Scientist: A tryptophan stands out in this site, on a bacterial periplasmic heavy metal sensor. Here are the target and a minibinder.

Target: MLVNTLNRILTGLMVLLPVAAAAQDVPVGKWWQDSRVTHQLNLSPAEIEKLDQAYIENRRRLIQKKSDVEAQQFELEAIIEKKQFDERAAQQQFQRLENERTNLSRSRFQFLMEVRKILGPDRFQNLRNIYEGAPPASPQGNKSRTHSPRQQP

Starting binder: SSSASSAAARLVRFLMFQFFLQFGPVVDDDDDDDDDDDAVRSIFDRAEAIARRAERDGDPDARARIRDLFDRAVDIAEDRSLR

This is the structural model for those sequences.
């Protein structure tokens, strides 16, 4: 009983403290404008501007792609709701809907690829480590190839 | 079996990171957006549960189900951010 209460209090405190401090200075969704992240990744002003532009272009693209998906979904619902159900038209319209959903999914992935291109492999992995709470890989001290020797059975 | 279930867990972590890149962290917010944040968190909790079950029991459809859940979480977040 008491141990569970302490665990809930400690968990809540950790969540509340970082969120409250970060919420004042960092917009949601723009991690590259957080000074702690930009320092840890050594982002240049030019790279920050490239990330801003990639975000804006991705957002513009997503607006269009989501609208395209909604239009195709509306057309499919209209076919299904007719008194005279045309199964062939429904199947063809479903295919158009699925094609647009694939296009949207590719657009979602494009932003990740742009971030990877701007950061390069090492900083991209460091950003992932920051997000997942893992300590960043040491550039030198822990880079021993002997850490994982041939201890394989 | 072990490498297949490990792949599902890695996929969930990667998709959560992909979500973070565009939308930032899923935060516990007291505002009127609590339902959307709860829905996204619940979706990722379900994806993690699918990965854990695949690790234990096998599930050849685990990655496809996880991707479907990710698409739903992203759709919720996009609808909120594009308003």
């Amino acid at each position: 009983m008491l141990v569970n209460t302490l665990n809930r209090i400690l968990t809540g405190l950790m969540v509340l403290l970082p969120v409250a401090a970060a919420a004042q200075d960092v917009p949601v969704g723009k991690w590259w404008q957080d000074s702690r992240v930009t320092h840890q990744l050594n982002l240049s002003p030019a790279e920050i501007e490239k990330l801003d532009q990639a975000y804006i272009e991705n957002r513009r693209r997503l607006i269009q792609k989501k609208s395209d998906v909604e239009a195709q979904q509306f057309e499919l619902e209209a076919i299904i709701e007719k008194k005279q159900f045309d199964e062939r038209a429904a199947q063809q319209q479903f295919q158009r809907l699925e094609n647009e959903r694939t296009n949207l999914s590719r657009s979602r992935f494009q932003f990740l690829m742009e971030v990877r291109k701007i950061l390069g492999p090492d900083r991209f992995q460091n950003l992932r480590n920051i997000y997942e709470g893992a300590p960043p890989a040491s550039p030198q001290g822990n880079k021993s190839r002997t850490h994982s020797p041939r201890q394989q059975p | 079996s072990s490498s297949a279930s490990s792949a599902a867990a890695r996929l969930v972590r990667f998709l959560m990171f992909q979500f973070f890149l565009q939308f930032g962290p899923v935060v516990d917010d007291d505002d009127d957006d609590d339902d959307d944040d709860d829905a996204v968190r619940s979706i990722f909790d379900r994806a993690e549960a699918i990965a854990r079950r695949a690790e234990r029991d096998g599930d050849p459809d685990a990655r496809a189900r996880i991707r479907d859940l990710f698409d739903r979480a992203v759709d919720i977040a996009e609808d909120r951010s594009l308003r």

How do they meet?

Colleague: All the structures and outcomes here come from computation, not experiment. Binder helix 1 lies against that tryptophan, Trp31, and the target's Leu112, Phe124, Leu127 and Tyr131. Helix 3 faces the target's Arg59, Lys66 and Arg108. Each step changes the best binder so far, the parent sequence.

Scientist: What comes of Met16Tyr and Phe20Asn in helix 1, with Glu78Gln and Leu82Met in helix 3?

Colleague: The variant scores far below the parent sequence and has no reliable placement. In the parent, Met16 touches target Tyr131, Phe20 covers Trp31, Leu127 and Tyr131, and Leu82 lies against Ile63. Glu78 forms salt bridges with target Lys66 and Arg108. Losing a ring and a charge could both hurt, but their effects can't be separated.

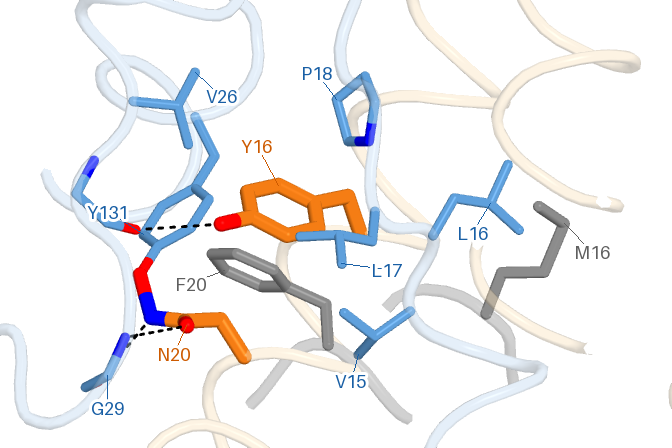
Phe20Asn and Met16Tyr near target Gly29 and Tyr131, with old side chains gray, new ones orange and target residues blue. Here and below, any dashes link polar atoms that lie close in one sampled model; a bond that most other predictions lack is treated as absent in the text.

Scientist: And Phe14Gln alone, in helix 1?

Colleague: It scores about level, so Phe14 stays. The ring rests on target Leu112, whereas glutamine hydrogen-bonds to Arg128 in a shifted pose. The polar contact may offset the lost hydrophobic one.

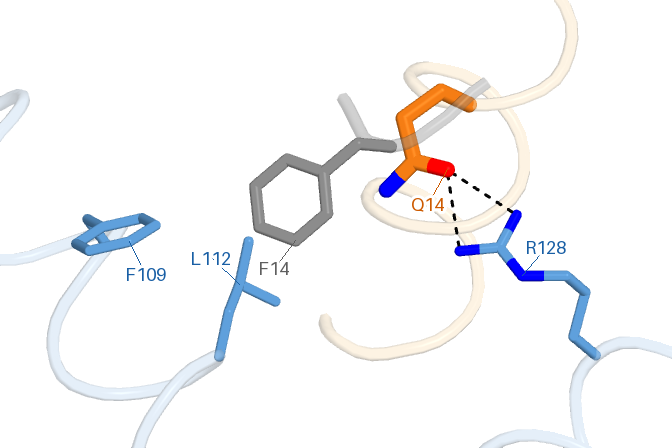
Phe14Gln with target Phe109, Leu112 and Arg128.

Scientist: Suppose helix 1 takes Phe14Trp, Phe17Leu, Phe20Tyr and Leu21Tyr.

Colleague: That is a far poorer predicted binder, with no dependable pose. The parent's Phe17 nestles among target Phe124, Leu127, Arg128 and Tyr131, and Leu21 fits against Trp31, Leu112, Phe124 and Leu127. Shrinking one while enlarging its neighbors may spoil the fit, even though the surface stays largely hydrophobic.

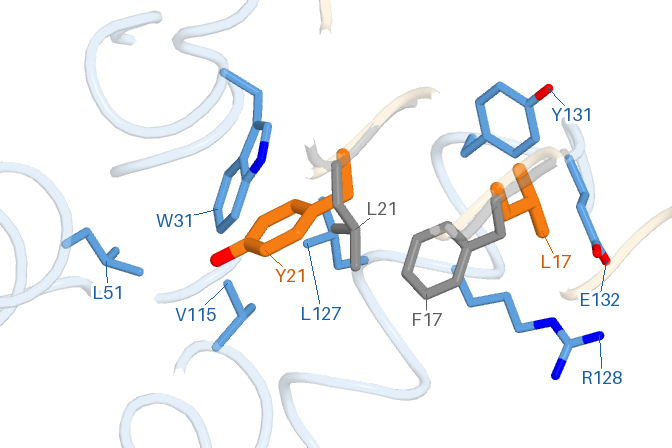
Leu21Tyr and Phe17Leu, overlaid on the parent's pose, with target Trp31, Leu127 and Tyr131.

Scientist: What about Phe17Arg by itself?

Colleague: It underperforms badly in silico, and the docking becomes uncertain. Arginine replaces a ring suited to target Phe124, Leu127 and Tyr131 with a positive charge beside Arg128. Lost packing and repulsion are both plausible causes.

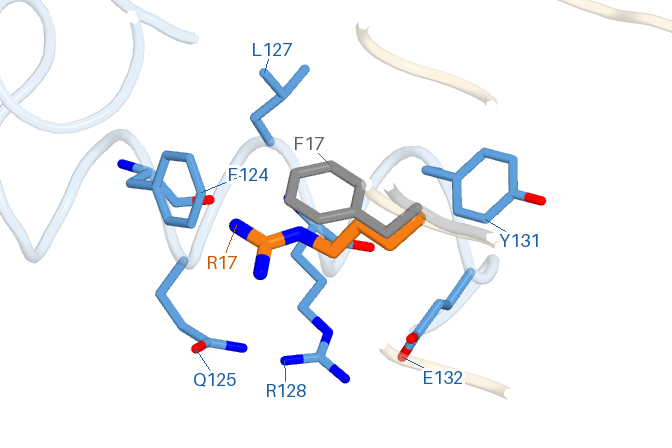
Phe17Arg, overlaid on the parent's pose, with target Phe124, Arg128 and Tyr131.

Scientist: How do Arg10His, Gln18Asn and Phe23Leu in helix 1 fare with Val74Arg in helix 3?

Colleague: Together they are computed to be highly unfavorable, leaving no trustworthy pose. In the parent, Arg10 has no lasting target contact, Gln18 touches Leu112 and Phe23 grazes Gly29. Val74 sits against target Arg108, where another arginine might be repelled, though this step doesn't isolate that.

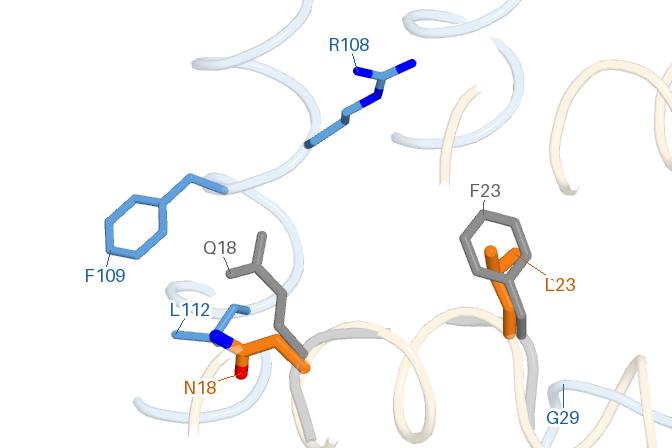
Gln18Asn and Phe23Leu, overlaid on the parent's pose, with target Gly29, Arg108 and Leu112.

Scientist: And Leu82Phe, at the end of helix 3?

Colleague: This is expected to be a stronger binder, and it becomes the parent sequence. Leucine contacts target Arg59, Ile63 and Lys66, and phenylalanine keeps those while also reaching Leu62. The broader ring probably covers more of the patch formed by the hydrophobic residues and the carbon stems of the basic ones.

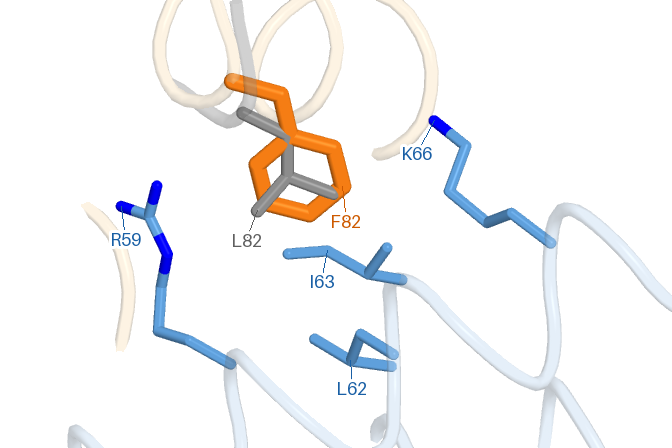
Leu82Phe with target Arg59, Leu62, Ile63 and Lys66.

Scientist: What happens with Gln18Met and Gln22Ala in helix 1, Pro25Ile in the following loop, and Asp71Gln in helix 3?

Colleague: They score far below the new parent, without a settled pose. In that parent, Gln18 hydrogen-bonds to the backbone of target Arg108, Asp71 pairs with its charge, and Gln22 leans on Phe111, while Pro25 has no stable contact. Methionine can't donate that hydrogen bond and glutamine can't form the salt bridge, so a looser hold on Arg108 may contribute.

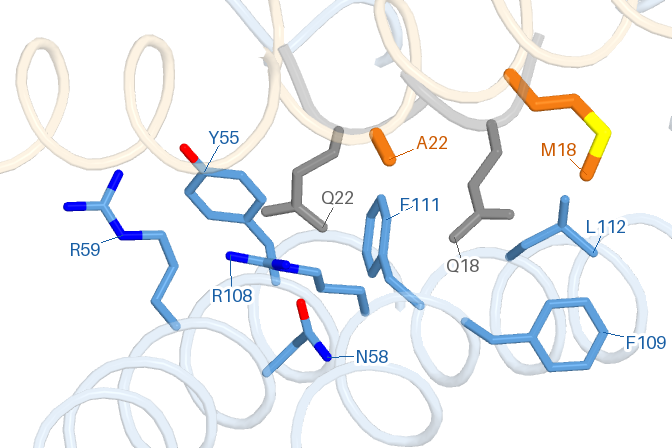
Gln18Met and Gln22Ala, overlaid on the parent's pose, with target Arg108, Phe111 and Leu112.

Scientist: Take four phenylalanines together: Phe17His, Phe20Gln, Phe23Tyr and Phe82Tyr.

Colleague: The result is a much poorer predicted binder that can't be placed with confidence. Every replacement is more polar. That may suit positions 17 and 20 badly, since they cover the target's aromatic patch, but Phe23's backbone hydrogen bond to Gly29 and Phe82's packing around Leu62 are also in play.

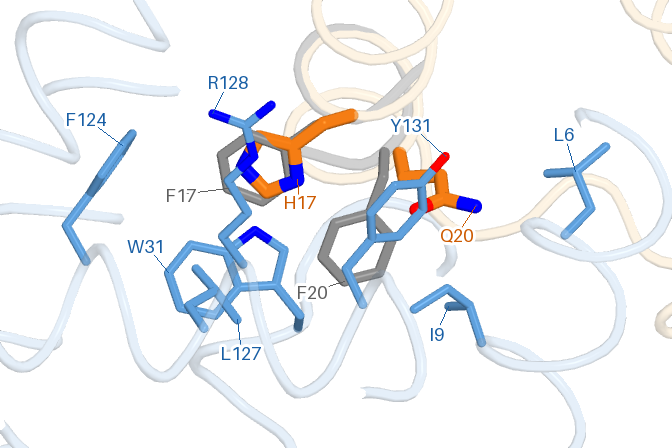
Phe17His and Phe20Gln, overlaid on the parent's pose, with target Trp31, Phe124 and Tyr131.

Scientist: Does Asp45Gln, in helix 2, matter?

Colleague: It is computed to be roughly neutral and isn't kept. The pose shifts, but neither side chain makes a persistent target contact, which fits the lack of effect.

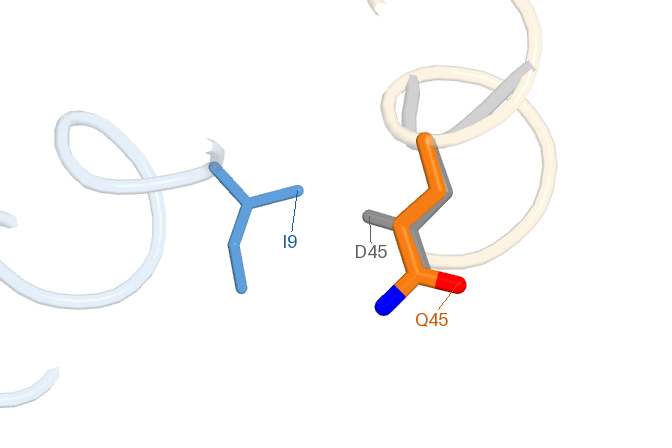
Asp45Gln, with the old binder overlaid on the new pose, near target Ile9.

Scientist: How about Gln22Asn and Phe23Tyr in helix 1, plus Val74Ala and Ser81Gln in helix 3?

Colleague: This variant outperforms the parent in silico, and all four changes carry forward. Asn22 keeps the contact with target Phe111 and adds hydrogen bonds to Asn58 and the Arg108 backbone. Tyr23 bonds to Arg108, replacing Phe23's backbone link to Gly29. Ala74 still touches Arg108, and position 81 retains its backbone bond to Arg59.

As the pose shifts, binder Asp71 gains a hydrogen bond to target Ser105, while Gln18 loses its bond to the Arg108 backbone. The richer polar network may explain the gain, but no single change can take the credit.

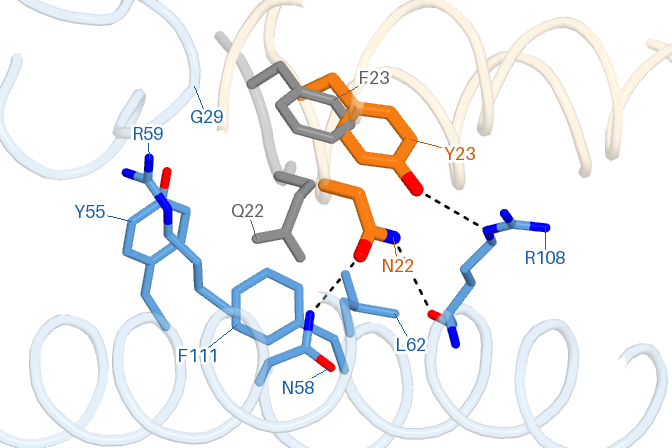
Gln22Asn and Phe23Tyr with target Asn58, Arg108 and Phe111.

Scientist: What does Glu78Gly do in helix 3?

Colleague: It is expected to be a weaker binder, so Glu78 stays. The glutamate forms salt bridges with target Lys66 and Arg108, whereas glycine only brushes Lys66, in a different pose. The missing charge probably matters, and glycine may also loosen the helix.

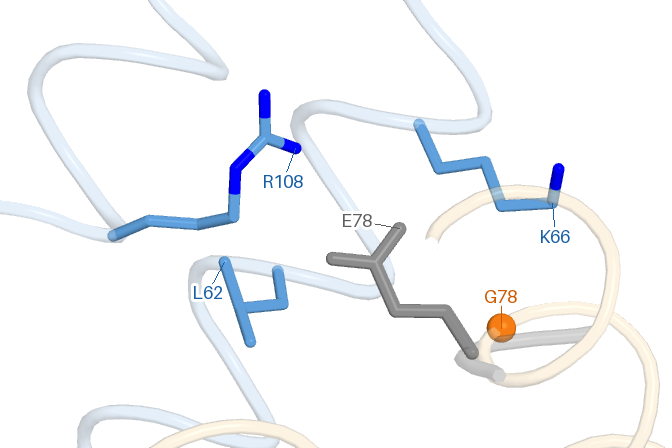
Glu78Gly with target Leu62, Lys66 and Arg108.

Scientist: And Val26Pro, in the loop after helix 1?

Colleague: It scores on a par with the parent, which keeps its valine. Neither residue consistently touches the target, and the loop appears to tolerate proline's rigidity.

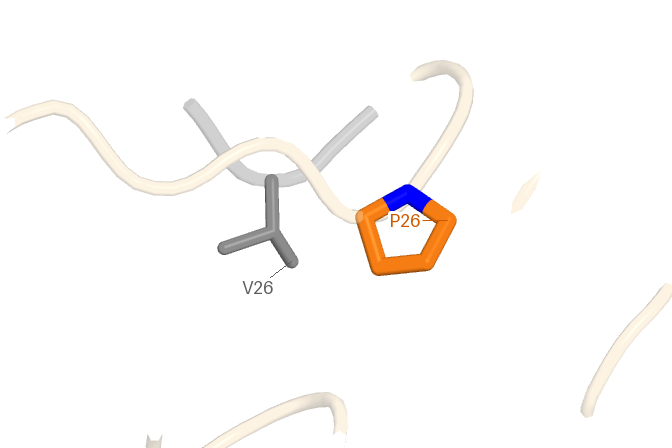
Val26Pro, with no target residue close enough to be drawn.

Scientist: What if Phe17Arg comes with Asn22Tyr, Gly24Thr and Asp75Met?

Colleague: The combination is computed to be strongly unfavorable, and no convincing pose emerges. Phe17Arg alone was already damaging in the earlier parent. Here the binder also gives up the asparagine that bonds to target Asn58 and the aspartate that pairs with Lys66 and Arg108. Gly24, in the loop, only skims Gly29 in the parent.

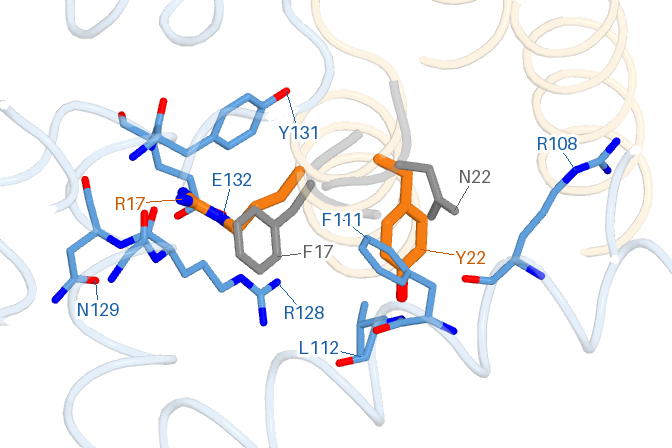
Asn22Tyr and Phe17Arg, overlaid on the parent's pose, with target Arg108, Phe111 and Tyr131.

Scientist: Consider Phe14Met, Met16Trp, Tyr23Asn and Phe82Arg.

Colleague: That variant underperforms by a wide margin in silico. The pose shifts, and none of the new residues holds a target contact. Gone are Phe14's packing against Phe109 and Leu112, Met16's contacts with Tyr131, Tyr23's bond to Arg108 and Phe82's cover of Leu62 and Ile63. Binder Leu21 also leaves Phe124, and Asp71 leaves Ser105. Arg82 may be repelled by target Arg59 and Lys66, but the losses span both helices.

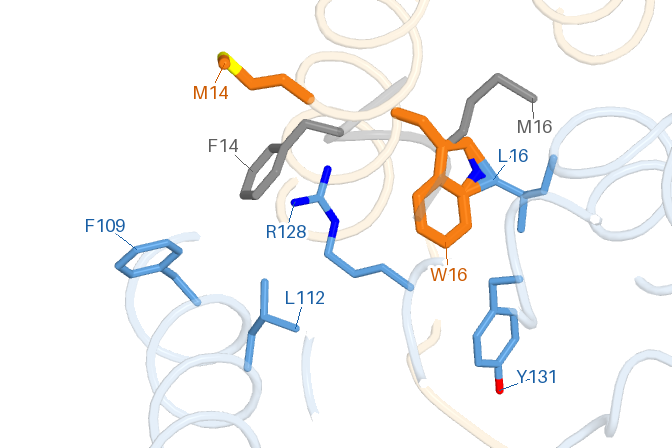
Met16Trp and Phe14Met with target Phe109, Leu112 and Tyr131.

Scientist: Where do Phe14Ile and Asn22Lys lead, alongside Gly24Trp and Val26Met in the loop?

Colleague: To a far poorer predicted binder, whose position on the target is unclear. Lysine replaces Asn22's compact amide with a positive charge near target Arg108, and isoleucine replaces the ring against Phe109 and Leu112. Tryptophan might crowd the loop near target Gly29, while Val26 has no firm contact to lose. The cause remains unresolved.

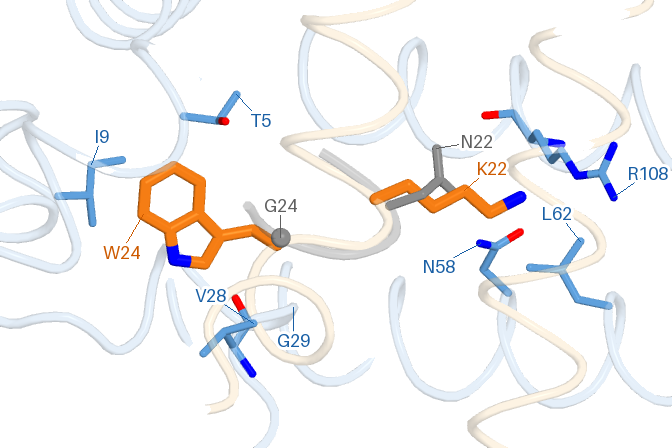
Gly24Trp and Asn22Lys, overlaid on the parent's pose, with target Gly29, Asn58 and Arg108.

Scientist: And Phe14Ser, Phe17Glu, Leu21Trp and Pro25Met?

Colleague: They score far below the parent and yield no credible pose. Serine and glutamate remove the rings at 14 and 17, and tryptophan may be too bulky for Leu21's place among target Trp31, Leu112 and Phe124. Pro25 makes just a glancing contact with target Leu10. Disrupted hydrophobic packing is a likely explanation.

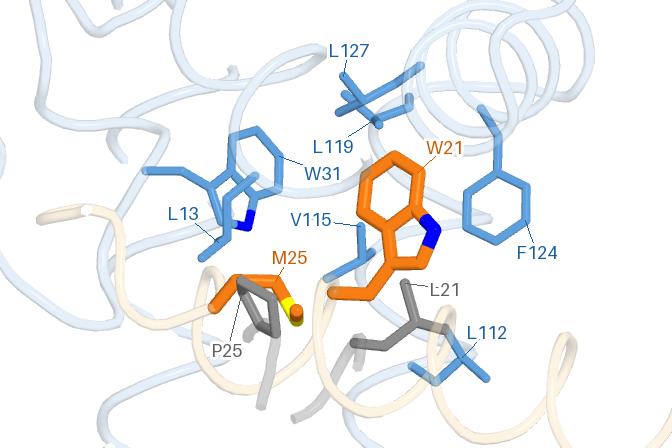
Leu21Trp and Pro25Met with target Trp31, Leu112 and Phe124.

Scientist: Which design comes out best overall?

Colleague: The one carrying Gln22Asn, Phe23Tyr, Val74Ala, Ser81Gln and Leu82Phe. It is a better predicted binder than the start, with a confidently modelled interface.

Final binder: SSSASSAAARLVRFLMFQFFLNYGPVVDDDDDDDDDDDAVRSIFDRAEAIARRAERDGDPDARARIRDLFDRAADIAEDRQFR

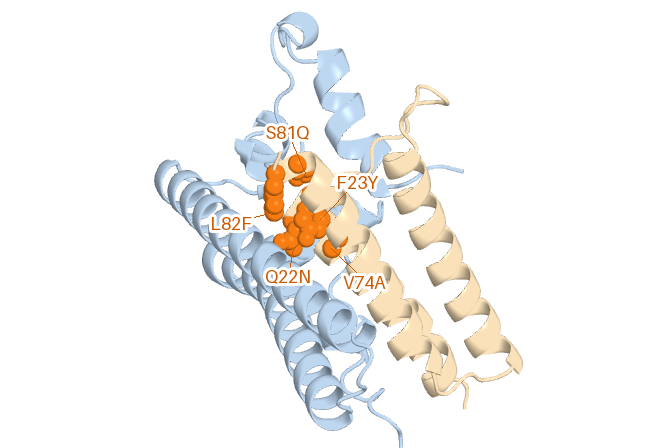
The final complex, with the target pale blue, the binder pale orange and side chains that differ from the start as orange spheres.

Scientist: So what does this target want from a binder?

Colleague: The predictions favor hydrophobic side chains on helix 1, facing the target's Trp31, Leu112, Phe124 and Tyr131. Phe17 has the clearest support, while Phe20 and Leu21 were changed only in groups. Position 14 accepts phenylalanine or glutamine. Nearby, Asn22 and Tyr23 supply hydrogen bonds around target Asn58 and Arg108, though their benefit is seen only within a set of changes.

On helix 3, the predictions favor acids facing target Lys66 and Arg108. Glu78 is supported directly, and Asp71, Asp75 and Asp79 by their modelled salt bridges. At 82, phenylalanine is preferred to leucine against target Leu62 and Ile63.

Avoid arginine at 17 and glycine at 78, and be wary of reshaping several hydrophobic contacts at once or placing positive charges against the target's basic residues.